Scientist: The target is the bacterial flagellar protein FlgN.

Target sequence: MATKKPMSMDTLKPETEHIRKIILSGDPNKAMQQMMNTIDMLRGVYVEENEALYSADTKRFLGLQEKKLKAARHYQYGAEQLLERKDELQHIDIALKKQLAEKQEEFSGVMSENLKAIDRLRRGVYRLNDRIMTSARESARKNNVNYSAKGELNKNERPVSIGLSESA

Starting binder sequence: MSDEEEFEEMMEEFKEFLMKMFLSMFLMKIMEARDEDDDDDLEFLVDERERNLNKIRKIEEKFGEIFSKILKDLLKALDDDDGEE

A model of the two together, with the target as the first chain:
């Protein structure tokens, strides 16, 4: 039996591009609880991402991005629905209001930690790159001096050689 | 552009910069393992890695801003409806 599947560019959509909107309960207390679940899931993904960043597990860090997208979409869809129902939100249980405020603090802490983890990675990369560039400049400088002593031309054909102005 | 479209574009950029960062890291490890040391290629990979990592950092900061604003708006919606006189 022949399939009628188009063959060219493969218009096969990954499941992540077609994320279903969650549907919040008509009961405002239940809807707020559903929203808090989306907050917890998104925070949980960021906790995992922070762990991967601190352990330098780049494979795990990359693999978490699909999970992050899904959790973020549910979070956005839930919030969108609740914000359309603002008048109902004033009638939710006070315990749920306190829980939301606590989740905001927890979420803020996880996001702050995420940026710290990335900044730590950036500083490490900058230091490594700076050492690499300094070593290349020192090698190029020694080559130029050795040029006058040895006469080796081949190694010094770098158009964008680091320290161009320095060699003058 | 809607917030959903903006977030989707940022996530696609984020994934692209991540892939570029990992590719440059992989290429640098291959060069190191083969003792192949072309200074122009090394400088390019170094620059690419820094550039992509900076973009990743900026996008993560924007993700945090988007998510935090949503929570702030929800908390405000719980409290503000009667605060105006």
């Amino acid at each position: 039996m022949a399939t009628k599947k188009p063959m060219s560019m493969d218009t096969l959509k990954p499941e992540t591009e077609h994320i279903r909107k969650i549907i919040l309960s008509g009961d405002p207390n239940k809807a707020m609880q559903q929203m808090m679940n989306t907050i917890d899931m998104l925070r949980g993904v960021y906790v995992e991402e922070n762990e991967a960043l601190y352990s330098a597990d780049t494979k795990r860090f990359l693999g978490l991005q699909e999970k992050k997208l899904k959790a973020a979409r549910h979070y956005q869809y839930g919030a969108e629905q609740l914000l359309e129902r603002k008048d109902e939100l004033q009638h939710i249980d006070i315990a749920l209001k306190k829980q939301l405020a606590e989740k905001q603090e927890e979420f803020s802490g996880v996001m702050s930690e995420n940026l710290k983890a990335i900044d730590r990675l950036r500083r490490g990369v900058y230091r490594l790159n700076d050492r690499i560039m300094t070593s290349a400049r020192e090698s190029a400088r020694k080559n130029n001096v050795n040029y006058s002593a040895k006469g080796e031309l081949n190694k010094n054909e770098r158009p964008v050689s680091i320290g161009l102005s320095e060699s003058a | 552009m809607s917030d959903e479209e903006e977030f989707e574009e940022m996530m696609e950029e984020f994934k692209e910069f991540l892939m570029k960062m990992f590719l440059s890291m992989f290429l640098m490890k291959i060069m190191e393992a083969r003792d192949e040391d072309d200074d122009d290629d090394l400088e390019f990979l170094v620059d690419e890695r820094e550039r992509n990592l900076n973009k990743i950092r900026k996008i993560e900061e924007k993700f945090g801003e988007i998510f935090s604003k949503i929570l702030k708006d929800l908390l405000k919606a719980l409290d503000d409806d009667d605060g105006e006189e």

Colleague: All structures and outcomes here are computed predictions, with no lab measurement behind them.

Scientist: What happens with Met19 to Ile and Leu42 to Arg in the binder?

Colleague: Predicted affinity holds about level. In the first helix, Ile19 meets the target's Leu62 as methionine does. In the second, Arg42 gives up leucine's contact with target Ile132, which appears dispensable. The starting design remains the current lead.

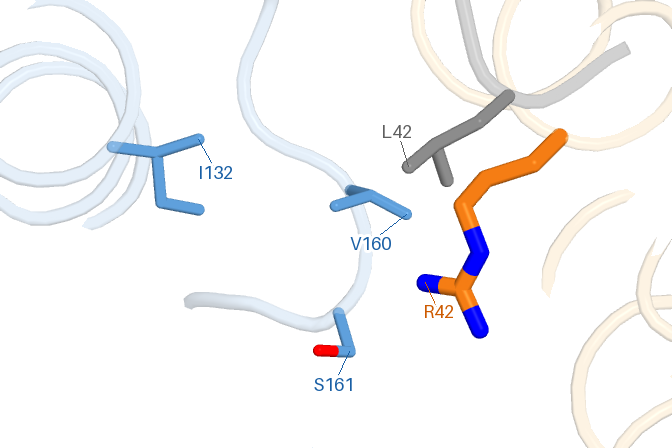
Leu42 to Arg near target Ile132, with the old side chain gray, the new one orange and target residues blue. Each close-up shows one of several predicted models, with close polar atoms joined by dashes; the text follows the consensus of the predictions, so the two can differ.

Scientist: And Arg57 to Leu with Leu75 to Thr, both in the second helix?

Colleague: That pair is predicted to destabilize the complex, so it is dropped. Leu57 still touches the target's Ile118 and Arg122 but cannot form arginine's salt bridge to Asp119. Small, polar Thr75 hydrogen-bonds to target Gln104 while losing hydrophobic contact with Leu100 and Ala101. Either loss could matter.

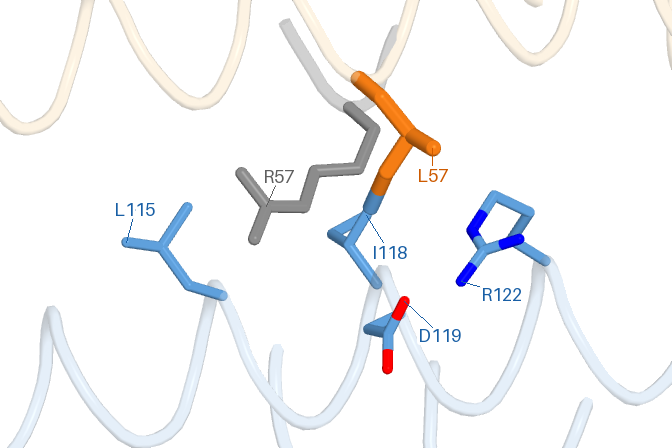
Arg57 to Leu beside target Ile118, Asp119 and Arg122.

Scientist: What about Glu4 to Pro with Arg49 to Ser?

Colleague: Predicted affinity rises, and this candidate becomes the current lead. Near the start of the first helix, Pro4 keeps contact with target Tyr77 and removes a negative charge near Glu80, plausibly easing repulsion. Ser49 still touches target Val125. The binder also repositions, so neither substitution can take sole credit.

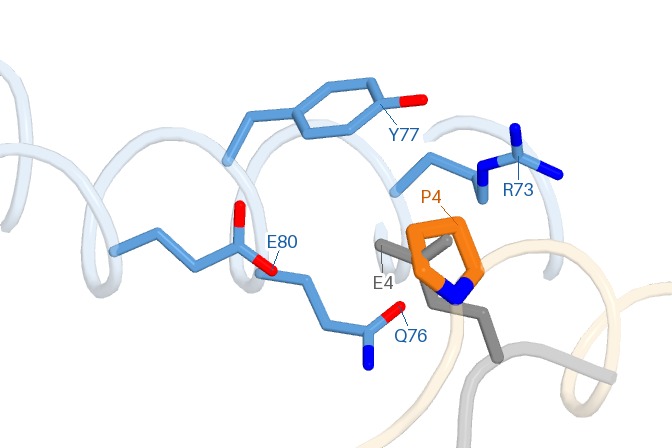
Glu4 to Pro near target Tyr77 and Glu80.

Scientist: Building on that, Glu8 to Asp and Met11 to Leu?

Colleague: Predicted affinity falls, and the current lead stands. Asp8 keeps the salt bridge to target Arg73 but no longer reaches Leu69. Leu11 touches only target Leu69, whereas methionine also meets Gln65 and Lys68. Reach seems to matter along this first helix.

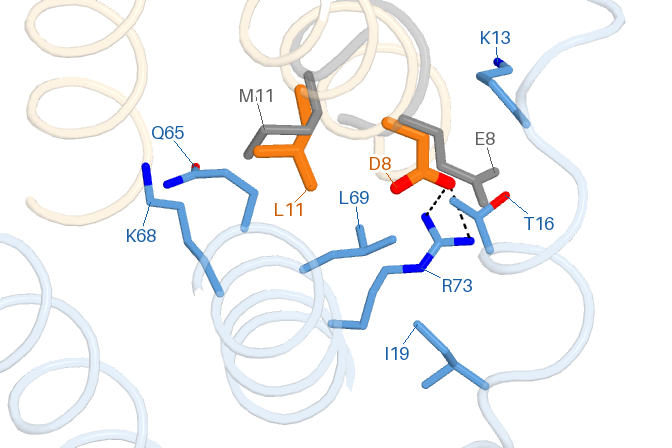
Met11 to Leu and Glu8 to Asp beside target Gln65, Lys68, Leu69 and Arg73.

Scientist: How do Asp37 to Glu, in the loop between the helices, and Glu60 to Phe fare?

Colleague: They are predicted to destabilize the complex and are set aside. Glu37 loses a faint contact with target Ala136. Phe60 gains nonpolar contacts, including target Phe61, but forfeits the hydrogen bond to Tyr46 and salt bridge to Lys68, and the binder moves. Those polar links may outweigh the added packing.

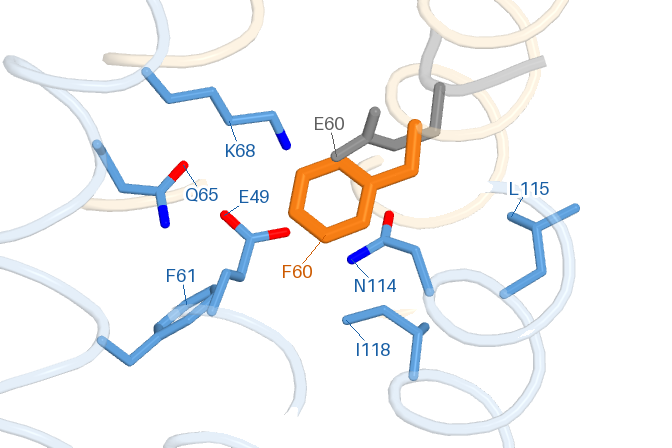
Glu60 to Phe among target Glu49, Phe61, Lys68 and Ile118.

Scientist: Asp35 to Gln with Leu78 to Thr?

Colleague: Predicted affinity falls sharply, ruling this candidate out. No reliable bound arrangement emerges, so the new contacts are unknown. In the current lead, loop residue Asp35 has no lasting partner, while Leu78 nestles among the target's Met32, Leu89, Ile92 and Leu100. A small polar residue in that hydrophobic pocket is the likelier cause.

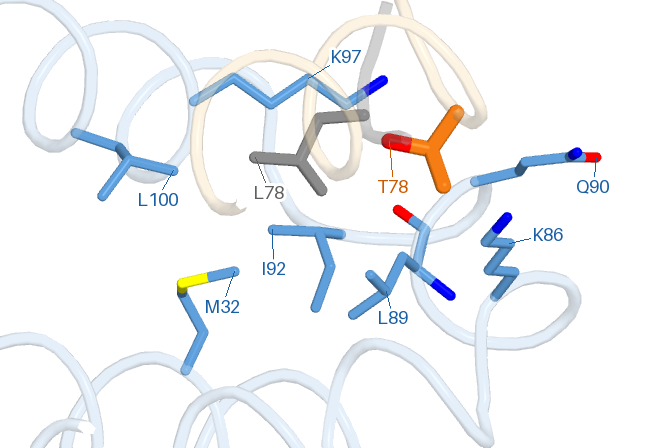
Leu78 to Thr, overlaid on the earlier design's pose, near target Met32, Leu89, Ile92 and Leu100.

Scientist: What comes of Phe14 to Ser and Leu71 to Val?

Colleague: A large drop in predicted affinity, so neither is kept. Ser14 loses the ring's contacts with target Phe61 and Gln65. Shorter Val71 retains target Tyr75 and Gln104 and picks up Leu100, but loses Ile39 and Phe107. The binder settles differently, perhaps because both helices lose hydrophobic bulk.

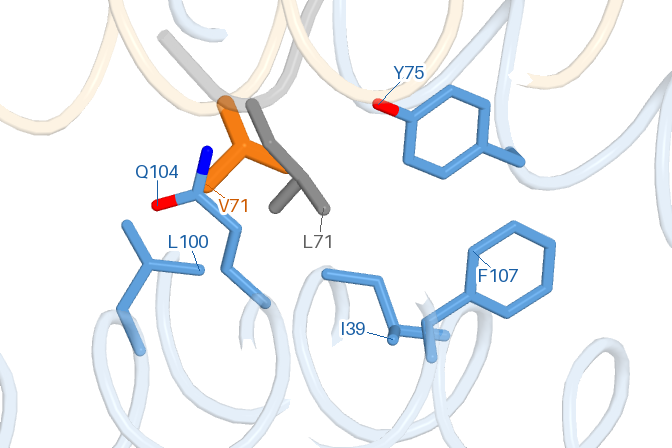
Leu71 to Val amid target Ile39, Tyr75, Leu100, Gln104 and Phe107.

Scientist: And Glu36 to Gln with Glu50 to Phe?

Colleague: Predicted affinity is essentially unchanged, as is the current lead. Gln36 just grazes target Ile132. Phe50 trades a salt bridge to target Arg122 and a hydrogen bond to Tyr126 for packing against both and Val125, apparently an even exchange.

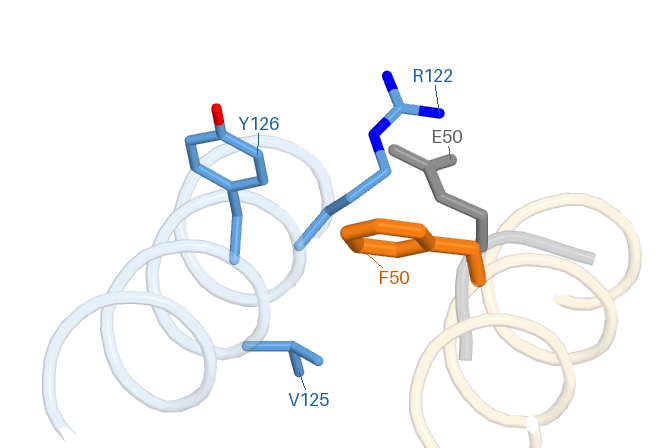
Glu50 to Phe beside target Arg122, Val125 and Tyr126.

Scientist: Suppose Glu36 to Arg comes with Phe67 to Tyr.

Colleague: The complex is predicted to be destabilized, and we discard the pair. Neither residue at 36 holds on to the target. Tyr67 keeps phenylalanine's neighbours, including target Leu42, Tyr75 and Phe107, adding Met111 and a hydrogen bond to Tyr46. Those gains don't explain the decline, though the binder shifts and its Phe22 and Met28 lose contacts.

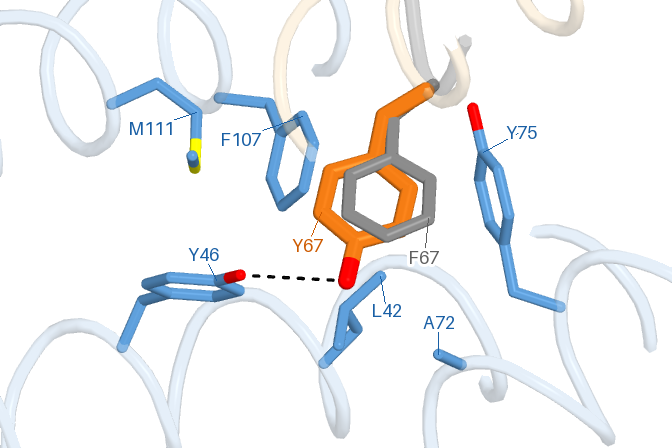
Phe67 to Tyr among target Leu42, Tyr46, Tyr75, Phe107 and Met111.

Scientist: Leu42 to Val with Asn54 to Gly?

Colleague: Little changes in predicted affinity, so the current lead stays. Val42 keeps target Ile132 but loses Asn129 and Met133, and Gly54 gives up the hydrogen bond to target Arg122. This stretch of the second helix seems forgiving.

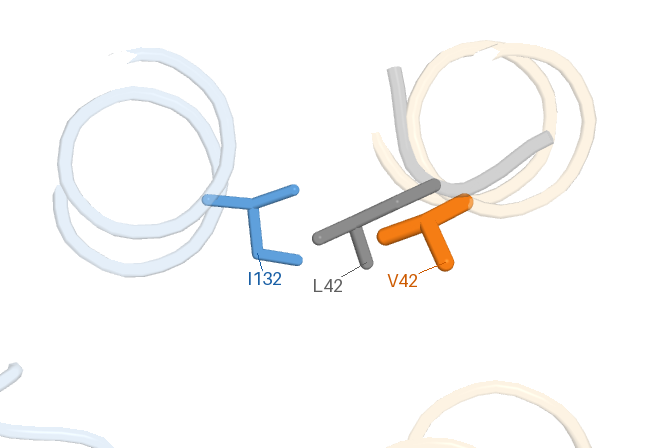
Leu42 to Val near target Ile132, with the old binder overlaid on the new pose.

Scientist: What about Lys15 to Asp and Asp37 to Met?

Colleague: Predicted affinity falls, and both are left behind. Reversing the charge at 15 removes the salt bridge to target Glu66, a plausible cause, and the first helix's contacts rearrange. Met37 finds no lasting partner.

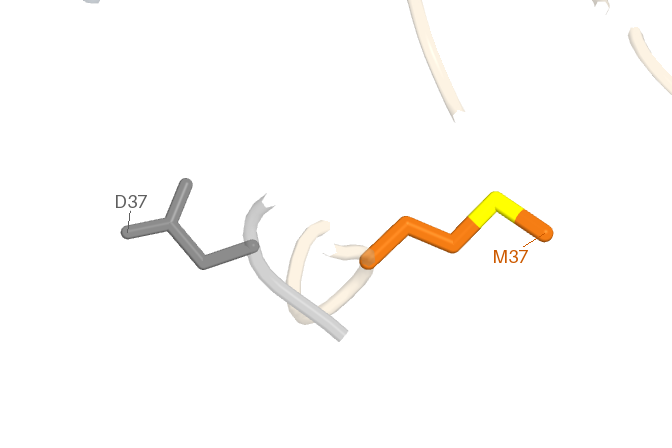
Asp37 to Met, with the old binder overlaid on the new pose and no target residue close enough to draw.

Scientist: And Asp37 to Asn with Gly64 to Gln?

Colleague: These are predicted to stabilize the complex, giving a new current lead. Uncharged Asn37 rests against target Ile132 and Ala136, where aspartate only brushes Ala136. In the second helix, Gln64 reaches across space glycine leaves empty, contacting target Met111 and Leu115 and hydrogen-bonding to the Met111 backbone. Either or both could help.

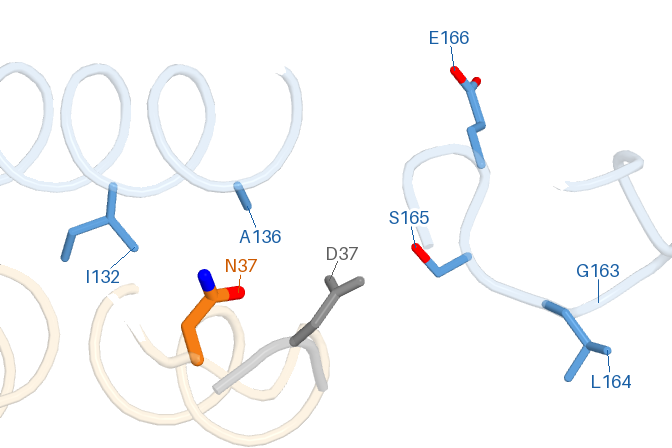
Asp37 to Asn beside target Ile132 and Ala136.

Scientist: From there, Glu8 to Asp with Leu78 to Ala?

Colleague: Predicted affinity plunges, so the pair goes no further. Asp8 loses target Leu69, Ala78 no longer engages the pocket around target Met32 and Leu89, and the binder moves. Asp8 appears earlier in a milder decline, while both replacements of Leu78 accompany steep ones, which points toward the leucine.

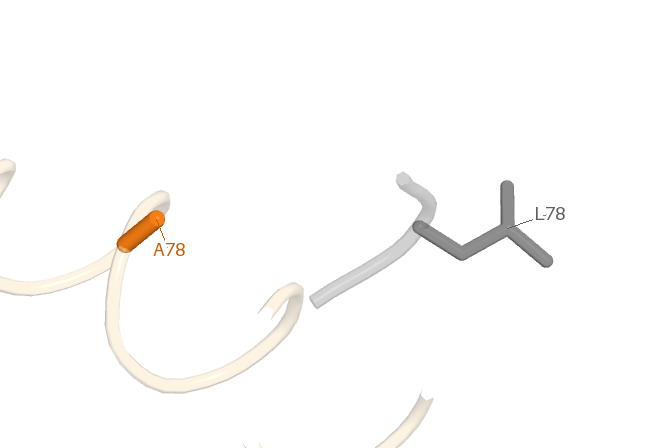
Leu78 to Ala, with the old binder overlaid on the new pose and no target residue near enough to show.

Scientist: How about Glu60 to Ala and Ala77 to Gln?

Colleague: They are predicted to destabilize the complex greatly and are not retained. Ala60 loses the links to target Tyr46 and Lys68, and binder Gln64 loses its hydrogen bond too. Gln77 still touches target Lys86 but drops a backbone hydrogen bond to Gln90. Together with the Phe60 candidate, this suggests glutamate's polar links matter.

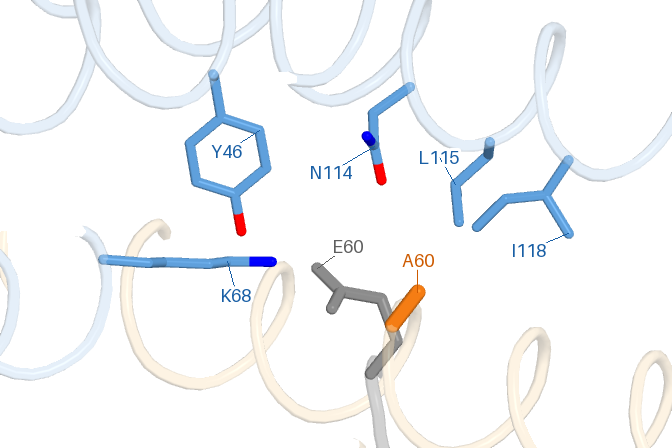
Glu60 to Ala near target Tyr46, Lys68, Leu115 and Ile118.

Scientist: And Phe14 to Tyr with Glu50 to Leu?

Colleague: Predicted affinity stays about the same, and the current lead holds. Tyr14 keeps target Gln65, though not Phe61. Leu50 exchanges the salt bridge to target Arg122 for contact with Val125 and Tyr126, much as phenylalanine does.

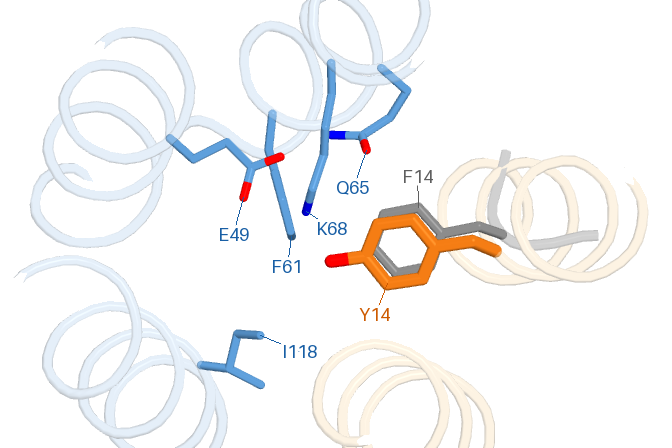
Phe14 to Tyr near target Phe61, Gln65 and Lys68.

Scientist: Which design is best overall?

Colleague: The one carrying Glu4 to Pro, Asp37 to Asn, Arg49 to Ser and Gly64 to Gln. Its predicted affinity is far above the starting design's, and its interface is modelled with confidence.

Final binder sequence: MSDPEEFEEMMEEFKEFLMKMFLSMFLMKIMEARDENDDDDLEFLVDESERNLNKIRKIEEKFQEIFSKILKDLLKALDDDDGEE

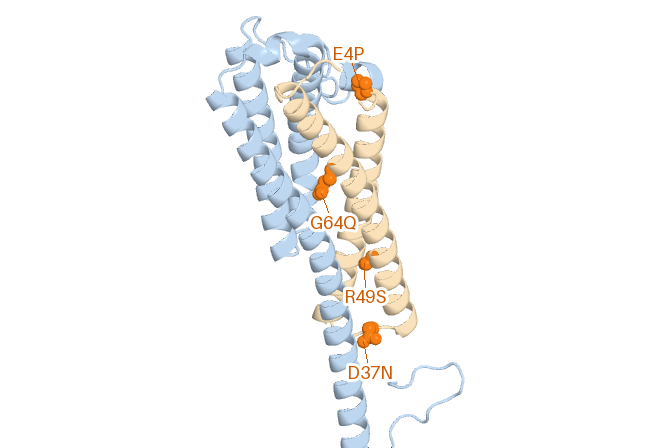
The final complex, with the target pale blue, the binder pale orange and side chains that differ from the start as orange spheres.

Scientist: So what does FlgN want from a binder?

Colleague: Substitutions come in pairs, so individual roles are inferred. The predictions favor large hydrophobic residues along the binder's second helix, especially Leu78 in the target's Met32 and Leu89 pocket, alongside Phe67, Leu71 and Leu75. On the first helix, they favor Met11 and an aromatic ring at 14.

They also favor complementary charges: binder Glu60 with target Lys68 and Tyr46, Lys15 with Glu66, and Arg57 with Asp119. Uncharged residues at binder positions 4 and 37, serine at 49 and glutamine at 64 accompany the gains, while 42, 50 and 54 appear tolerant. Avoid shrinking the hydrophobic anchors, removing or reversing those paired charges, or assuming that an extra hydrogen bond will raise predicted affinity.